Researcher: The target is a HigA2-like helix-turn-helix domain-containing protein from Gammaproteobacteria: MANEIFDDVFDALEDDPVRRKNLKLRSQLMSEINAKINEGRQTQKELALILETTQPRVSALRKGKINGFRLDMLFDFSVRLGLNLSLSKVA

The starting design is an antibody Fv, numbered sequentially along each chain: VH: EVQLVESGGGLVQPGGSLRLSCAASGFTLDEYFVHWVRQAPGKGLEWVASISLYNGKTSYADSVKGRFTISADTSKNTAYLQMNSLRAEDTAVYYCARDGYYYSPSSGLTIFFEYWGQGTLVTVSS VL: DIQMTQSPSSLSASVGDRVTITCRASQSINNRLAWYQQKPGKAPKLLIYSASTLESGVPSRFSGSRSGTDFTLTISSLQPEDFATYYCQQGYRVLSWTFGQGTKVEIK

Predicted starting complex, target first:
Amino acid sequence: MANEIFDDVFDALEDDPVRRKNLKLRSQLMSEINAKINEGRQTQKELALILETTQPRVSALRKGKINGFRLDMLFDFSVRLGLNLSLSKVA
Amino acid sequence: EVQLVESGGGLVQPGGSLRLSCAASGFTLDEYFVHWVRQAPGKGLEWVASISLYNGKTSYADSVKGRFTISADTSKNTAYLQMNSLRAEDTAVYYCARDGYYYSPSSGLTIFFEYWGQGTLVTVSS
Amino acid sequence: DIQMTQSPSSLSASVGDRVTITCRASQSINNRLAWYQQKPGKAPKLLIYSASTLESGVPSRFSGSRSGTDFTLTISSLQPEDFATYYCQQGYRVLSWTFGQGTKVEIK
């Protein structure tokens, strides 16, 4: 199959459905975290203290870099920012 | 720190073979692909091949399918490009690159080449 | 394949000039475009991704924008280290990546 067009980058690059779901959830969670950060007025220094991480990692987070932000780290960030997220099963 | 170092370039006659190496360090392998991108003298960039460091999935540009094989040895943190049936038009600097996954609300996930090696020159000439 | 057409192919400019480079995609690619800088004898360097987001460590004089399928890289005040060739790259059709032909920015 030559030159197949993909609308979802995850599906084109990741054949493993477990890996694909992990990446999609990490991107979704990162989006929620960044929406919360954008509502606030904290500096990068203040965010690093709140999130218990470094300023370079806050910068990478805000720029949408997925690599290096595992699912458990992103969940912890959501809790530290006061997001009230929970898991739900989609039937 | 992320580092990518290519080696194995040189002069080869048409129809010959070469094997390029890309030694990688400073990152967790299971998150990324490694890519080969080439640049003919005085020309632009052309993607050649990619391999997933997670599961070994490969992809190739049409111009090299059937002649080039990309592989990886994760125990050595090294990717390889085996180039067979070389032609004069394969003459180029060959870069290895590692991607980055980038997300934004407006574009969703995007993938671009975040880190690049310094390149290794392959010359295919009689 | 998605074709990326850069213009101009080359330009001459002085330090301090505002420089604008364009890249047109042959179809819609949303914001899935990157800009790379390449200096002679060196590897490309990622400057901008997702059309307008600066990579870490990239000076703020660089900016990117999109209007439909037209993408623009702007250097607001050219510095001596900015003399280089610039490439755009579409990230919409992955594993079939294509680059523009490049724009060489030369000292006047």

How does it sit?

Modeller: Every structure and binding outcome here is computed, and none comes from an experiment. Heavy CDR3 pairs with the target's backbone at Gly64 and Ile66, and lies against its hydrophobic Val9, Phe10, Leu13 and Leu23. Heavy Glu31, Lys57 and Glu114 form salt bridges with target Arg26, Asp15 and Lys65, respectively. The light chain reaches target Val9, Leu13 and Lys63.

Researcher: What does heavy p.Tyr32Asn + p.Tyr103Leu do?

Modeller: Heavy Tyr32 in CDR1 rests on target Asn67, and heavy Tyr103 in CDR3 on target Ser27, Ser31 and Ile66. Predicted affinity rises, making this the running best. The pose shifts, the asparagine hydrogen-bonds to target Asn67, and the leucine reaches target Met30 while keeping the backbone bond to Gly64. Either the polar or the hydrophobic match could be responsible.

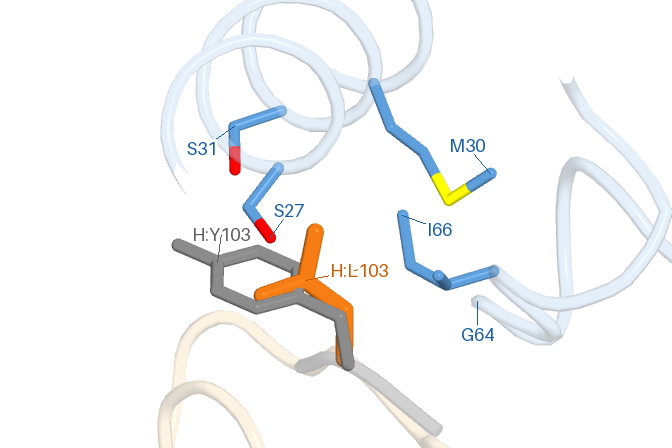
Heavy p.Tyr103Leu, old side chain gray and new orange, with target Ser27, Met30 and Ile66 in blue. The close-ups each come from a single predicted structure, whose polar contacts are dashed; the description keeps to bonds found in a majority of the models.

Researcher: And heavy p.Phe33Arg, in CDR1?

Modeller: In the current pose the phenylalanine has no lasting contact. Predicted affinity is about the same, so the running best stands. The arginine bonds to target Glu14 and the Leu13 backbone, but the pose shifts and polar contacts lost elsewhere may offset that.

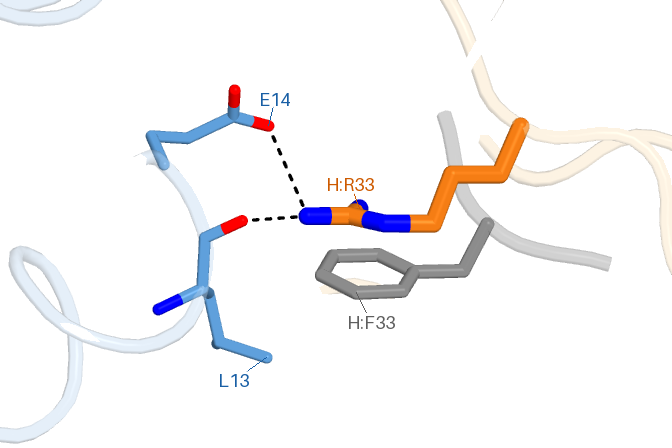
Heavy p.Phe33Arg beside target Leu13 and Glu14.

Researcher: What about heavy p.Phe33Arg + p.Leu109Pro?

Modeller: Heavy Phe33 is unengaged, while heavy Leu109 in CDR3 touches target Val9, Phe10 and Leu23. This is a better predicted binder, and both swaps are kept. The arginine pairs with target Glu14, and the proline retains target Val9 and Phe10 in a shifted pose. Since arginine alone changes little, proline seems to tip the balance, perhaps by stiffening the loop.

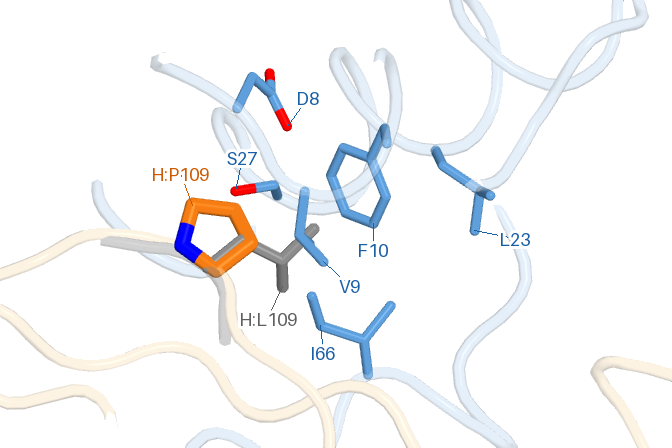
Heavy p.Leu109Pro with target Val9, Phe10 and Leu23.

Researcher: How does heavy p.Gly100Leu fare?

Modeller: This CDR3 glycine grazes target Asn67. Predicted affinity falls, although the leucine now lies against that residue. The loop may need glycine's small size or backbone freedom.

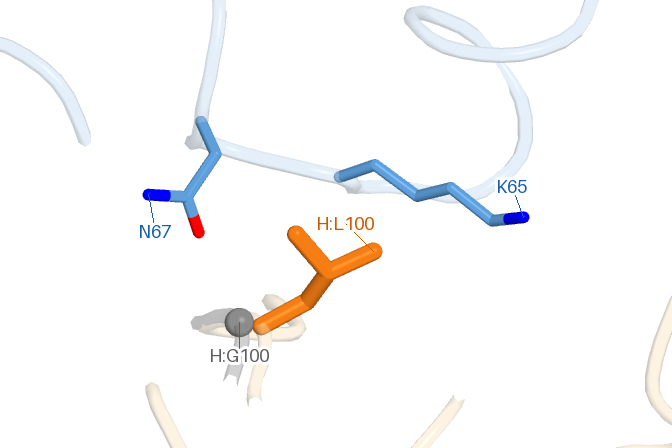
Heavy p.Gly100Leu near target Lys65 and Asn67.

Researcher: And heavy p.Gly100Leu + heavy p.Ser107Asp + light p.Ser56Glu?

Modeller: The glycine grazes target Asn67, heavy Ser107 has no steady partner, and light Ser56 in CDR2 skims target Ser59, Lys63 and Lys65. The predicted effect is negative. The leucine meets target Lys65 and Asn67, and neither acid finds a firm contact. The leucine's cost may simply persist.

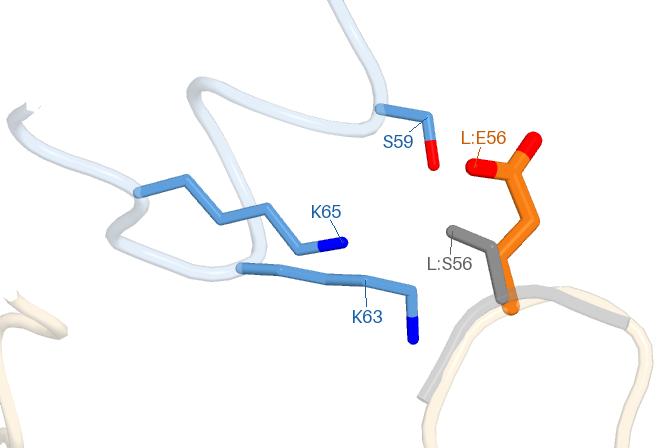
Light p.Ser56Glu with target Ser59, Lys63 and Lys65.

Researcher: What happens with light p.Leu95Asp?

Modeller: This CDR3 leucine now has no stable target contact. Predicted affinity decreases sharply. The aspartate has none either, so local contacts don't explain it. Heavy Glu31 loses bonds to target Asn67 and Arg70, suggesting an indirect effect.

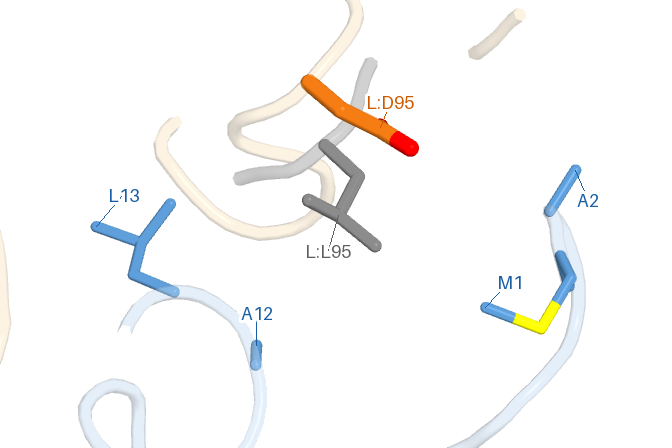
Light p.Leu95Asp with target Ala12 and Leu13.

Researcher: And heavy p.Ser107Asp alone?

Modeller: The serine, in CDR3, makes no steady contact. The variant scores below the running best. The aspartate only brushes target Phe6, leaving the cause unclear.

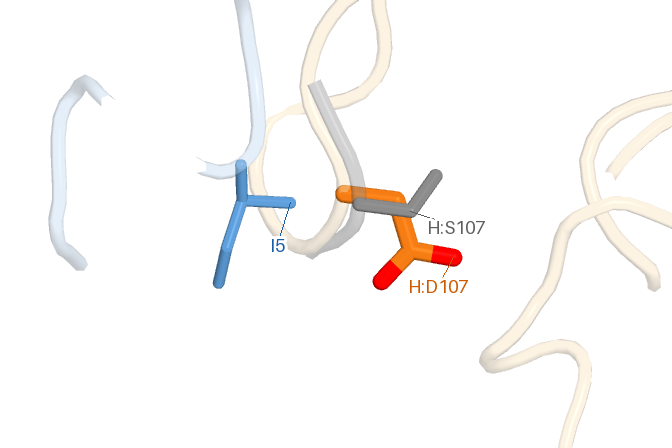
Heavy p.Ser107Asp near target Ile5.

Researcher: What of heavy p.Asn32Tyr + p.Gly100Leu + p.Ser107Asp?

Modeller: The asparagine hydrogen-bonds to target Arg19 and Asn67, the glycine grazes the latter, and the serine is free. Predicted affinity falls steeply. The tyrosine rests on target Asn67 without those bonds, and the leucine meets target Lys65. The leucine and aspartate each cost something alone, so the tyrosine's share is uncertain.

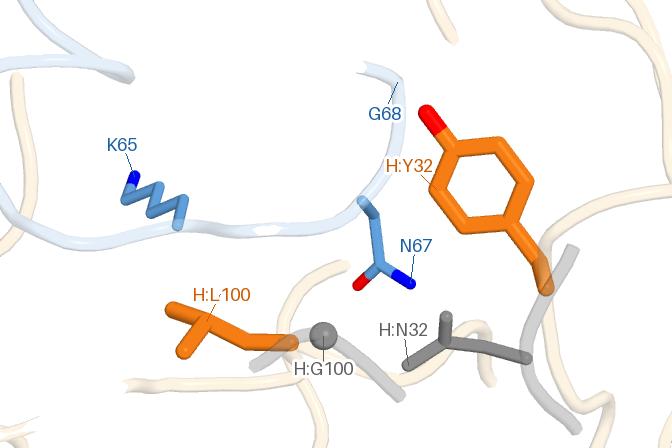
Heavy p.Asn32Tyr + p.Gly100Leu near target Lys65 and Asn67, with the old binder overlaid on the new pose.

Researcher: How about heavy p.Tyr102Glu?

Modeller: This CDR3 tyrosine lies against target Lys65. The variant is a poorer predicted binder. The glutamate only skims target Lys63 and Gly64, forming no salt bridge. A ring along the lysine's hydrocarbon stem apparently serves better than a nearby opposite charge.

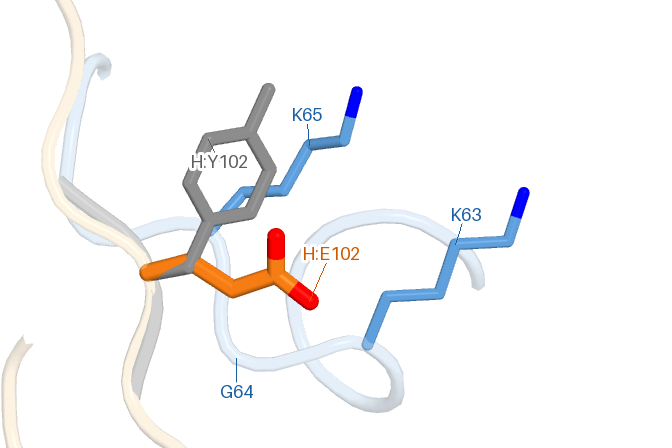
Heavy p.Tyr102Glu with target Lys63, Gly64 and Lys65.

Researcher: And heavy p.Glu31Gln + p.Tyr101Val?

Modeller: The CDR1 glutamate forms salt bridges with target Arg19, Arg26 and Arg70. The CDR3 tyrosine nestles among target Val9, Phe10, Leu13, Leu23 and Ile66 and hydrogen-bonds to Glu14. Predicted affinity decreases greatly, and the pose is too uncertain to read new contacts. Losing both charge and bulk is a plausible cause.

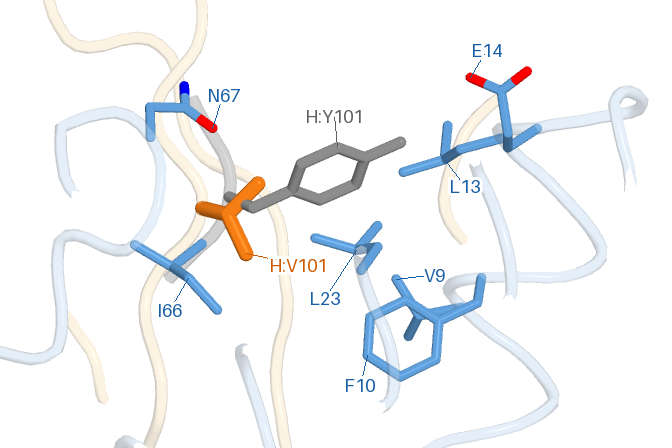
Heavy p.Tyr101Val with target Phe10, Glu14, Leu23 and Ile66.

Researcher: What does light p.Gly91Leu do?

Modeller: This CDR3 glycine has no regular target partner. Predicted affinity increases, and the swap joins the running best. The leucine only brushes target Leu13, while heavy Arg33 gains a hydrogen bond to that residue's backbone and heavy Tyr115 one to target Lys65. The added bulk may help by settling neighbouring loops.

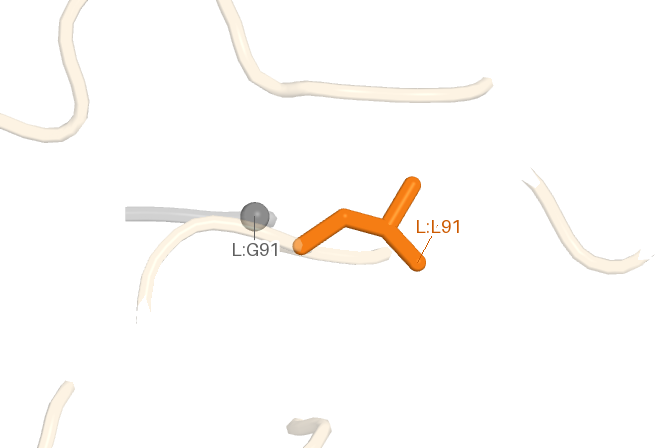
Light p.Gly91Leu, with the old binder overlaid on the new pose and no target residue near enough to draw.

Researcher: And heavy p.Tyr101Val + heavy p.Thr110Gly + light p.Tyr92Phe?

Modeller: Heavy Tyr101 occupies its hydrophobic site, heavy Thr110 grazes target Val9, and light Tyr92 grazes target Ala12 and Leu13. The predicted effect is strongly negative. The valine keeps the backbone bonds but packs only against target Ile66 and loses the Glu14 bond. The other two make no steady contact. An underfilled site probably contributes, though no swap is isolated.

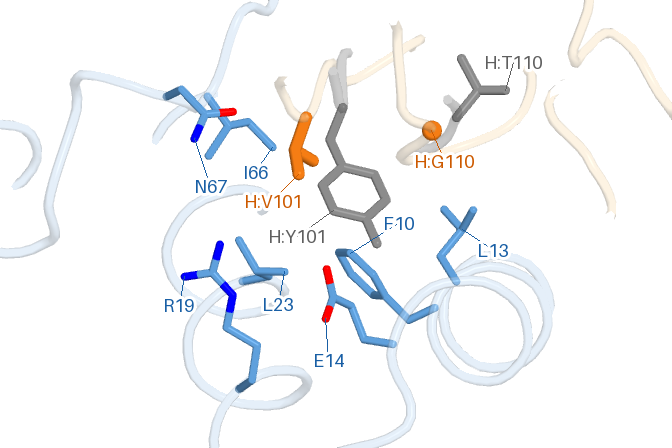
Heavy p.Tyr101Val + p.Thr110Gly with target Phe10, Glu14 and Ile66.

Researcher: What about light p.Ser56Glu alone?

Modeller: The serine currently has no lasting contact. The variant scores level with the running best and is not kept. The glutamate forms a salt bridge with target Lys63, perhaps too exposed to water to matter.

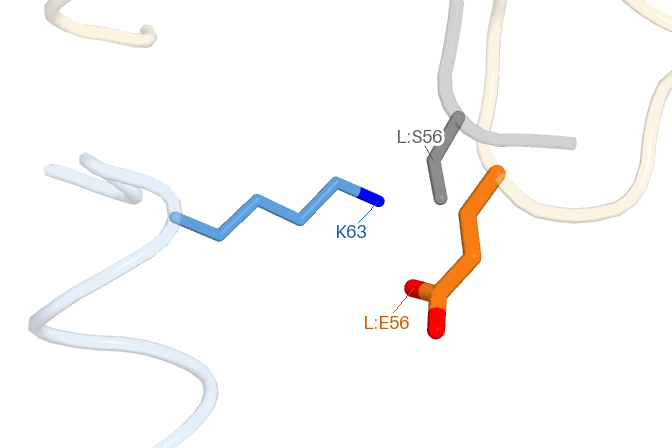
Light p.Ser56Glu beside target Lys63.

Researcher: And heavy p.Leu29Phe + p.Asn32Tyr + p.Ser107Asp?

Modeller: Only the asparagine engages the target, at Arg19 and Asn67. The predicted effect is positive, and all three carry forward. The restored tyrosine rests on target Asn67, heavy Glu31 regains target Arg70, and the other new residues stay unengaged. Phenylalanine might reshape CDR1 from within, but the credit cannot be assigned.

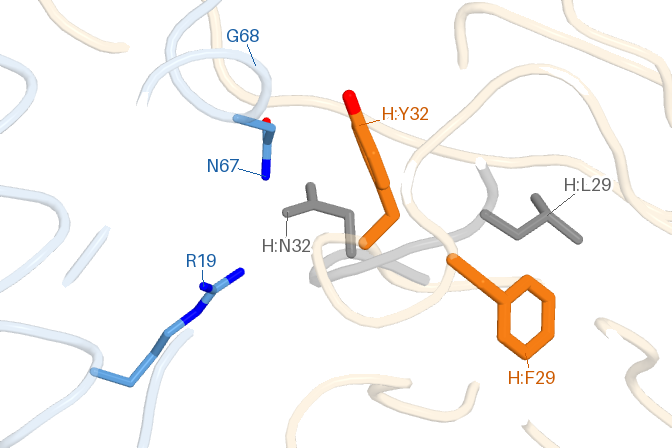
Heavy p.Leu29Phe + p.Asn32Tyr with target Arg19, Asn67 and Gly68.

Researcher: How does heavy p.Arg33Leu + light p.Arg32Tyr + light p.Leu95Pro fare?

Modeller: Heavy Arg33 pairs with target Glu14, light Arg32 in CDR1 bonds to the target backbone at Phe6 and Asp7, and light Leu95 has no steady partner. This is a far poorer predicted binder. The salt bridge disappears, and the tyrosine bonds to target Val9's backbone instead. Removing two positive charges near an acidic stretch may hurt, as may the proline.

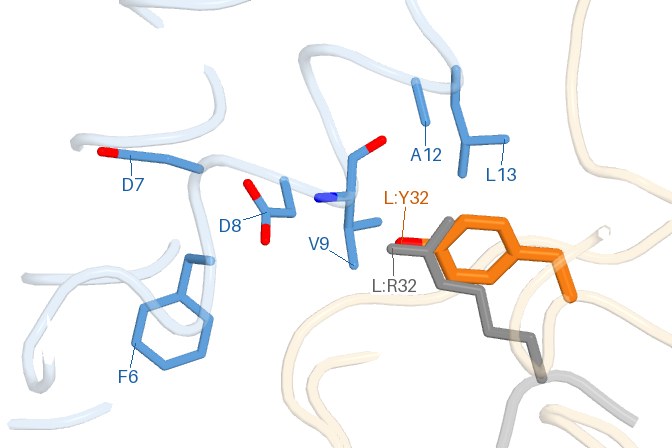
Light p.Arg32Tyr with target Phe6, Asp7 and Val9.

Researcher: And heavy p.Tyr101Met + p.Pro109Leu?

Modeller: The tyrosine spans its hydrophobic site to target Glu14, and the proline touches target Phe10. Predicted affinity falls markedly. The methionine keeps target Leu23 and Ile66 but loses Val9, Phe10 and Glu14, while the leucine touches more than proline does. That extra packing seemingly cannot replace the aromatic ring, the loop's stiffness, or both.

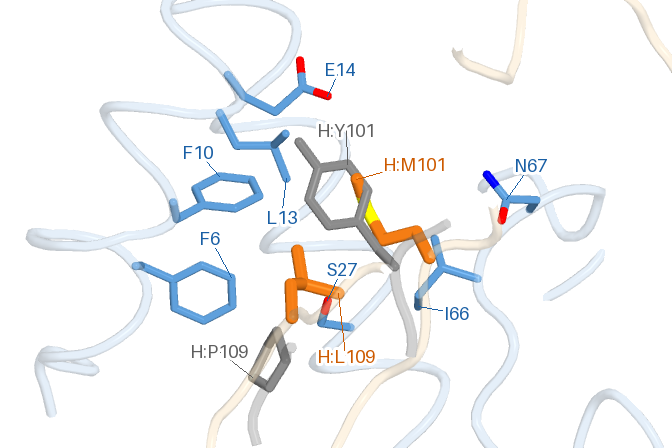
Heavy p.Tyr101Met + p.Pro109Leu with target Phe6, Phe10, Glu14 and Ile66.

Researcher: What about heavy p.Tyr101Lys?

Modeller: The tyrosine's partners include target Val9, Phe10, Glu14 and Ile66. The variant scores far below the running best. The lysine keeps the backbone bonds and touches target Leu23 and Asn67, but does not pair with Glu14. A flexible, charged chain probably suits this largely hydrophobic site poorly.

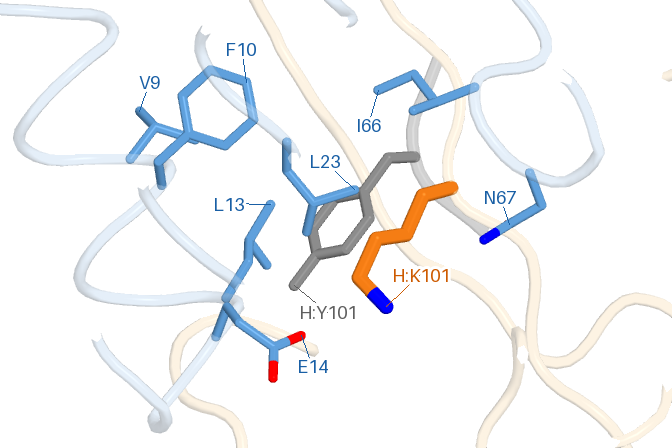
Heavy p.Tyr101Lys among target Phe10, Glu14, Leu23 and Asn67.

Researcher: And light p.Ser56Gln?

Modeller: The serine just reaches target Lys63. Predicted affinity holds steady, and the running best stays. The glutamine hydrogen-bonds to that lysine, but as with glutamate, this contact seems to add little.

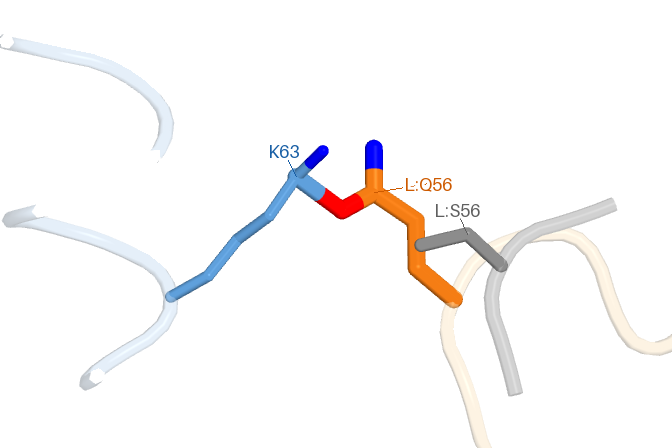
Light p.Ser56Gln beside target Lys63.

Researcher: Which design is best overall?

Modeller: It carries heavy p.Leu29Phe + p.Phe33Arg + p.Tyr103Leu + p.Ser107Asp + p.Leu109Pro and light p.Gly91Leu. Its predicted affinity is far above the start's, with a confidently modelled interface: VH: EVQLVESGGGLVQPGGSLRLSCAASGFTFDEYRVHWVRQAPGKGLEWVASISLYNGKTSYADSVKGRFTISADTSKNTAYLQMNSLRAEDTAVYYCARDGYYLSPSDGPTIFFEYWGQGTLVTVSS VL: DIQMTQSPSSLSASVGDRVTITCRASQSINNRLAWYQQKPGKAPKLLIYSASTLESGVPSRFSGSRSGTDFTLTISSLQPEDFATYYCQQLYRVLSWTFGQGTKVEIK

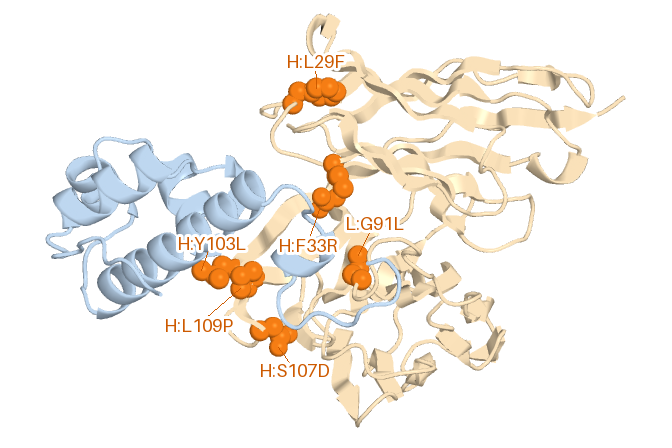
The final complex, target pale blue and binder pale orange, with side chains that differ from the start as orange spheres.

Researcher: What does this target want from a binder?

Modeller: Above all, the predictions favor tyrosine at heavy 101, with its ring among target Val9, Phe10, Leu23 and Ile66 and its hydroxyl at Glu14. Around it they favor a small heavy Gly100, an aromatic heavy Tyr102 against target Lys65, and compact, nonpolar heavy Leu103 and Pro109, though those two arrive with other swaps.

They also favor complementary charges: heavy Glu31 facing the target's arginines, and heavy Arg33, heavy Lys57 and light Arg32 along its acidic N-terminal stretch, though none is shown to help alone. Leucines at light 91 and 95 are preferred despite little direct contact.

They disfavor replacing heavy Tyr101, leucine at heavy 100, and acids at heavy 102 or light 95. An extra polar bond from light 56 to target Lys63 brings no clear predicted gain.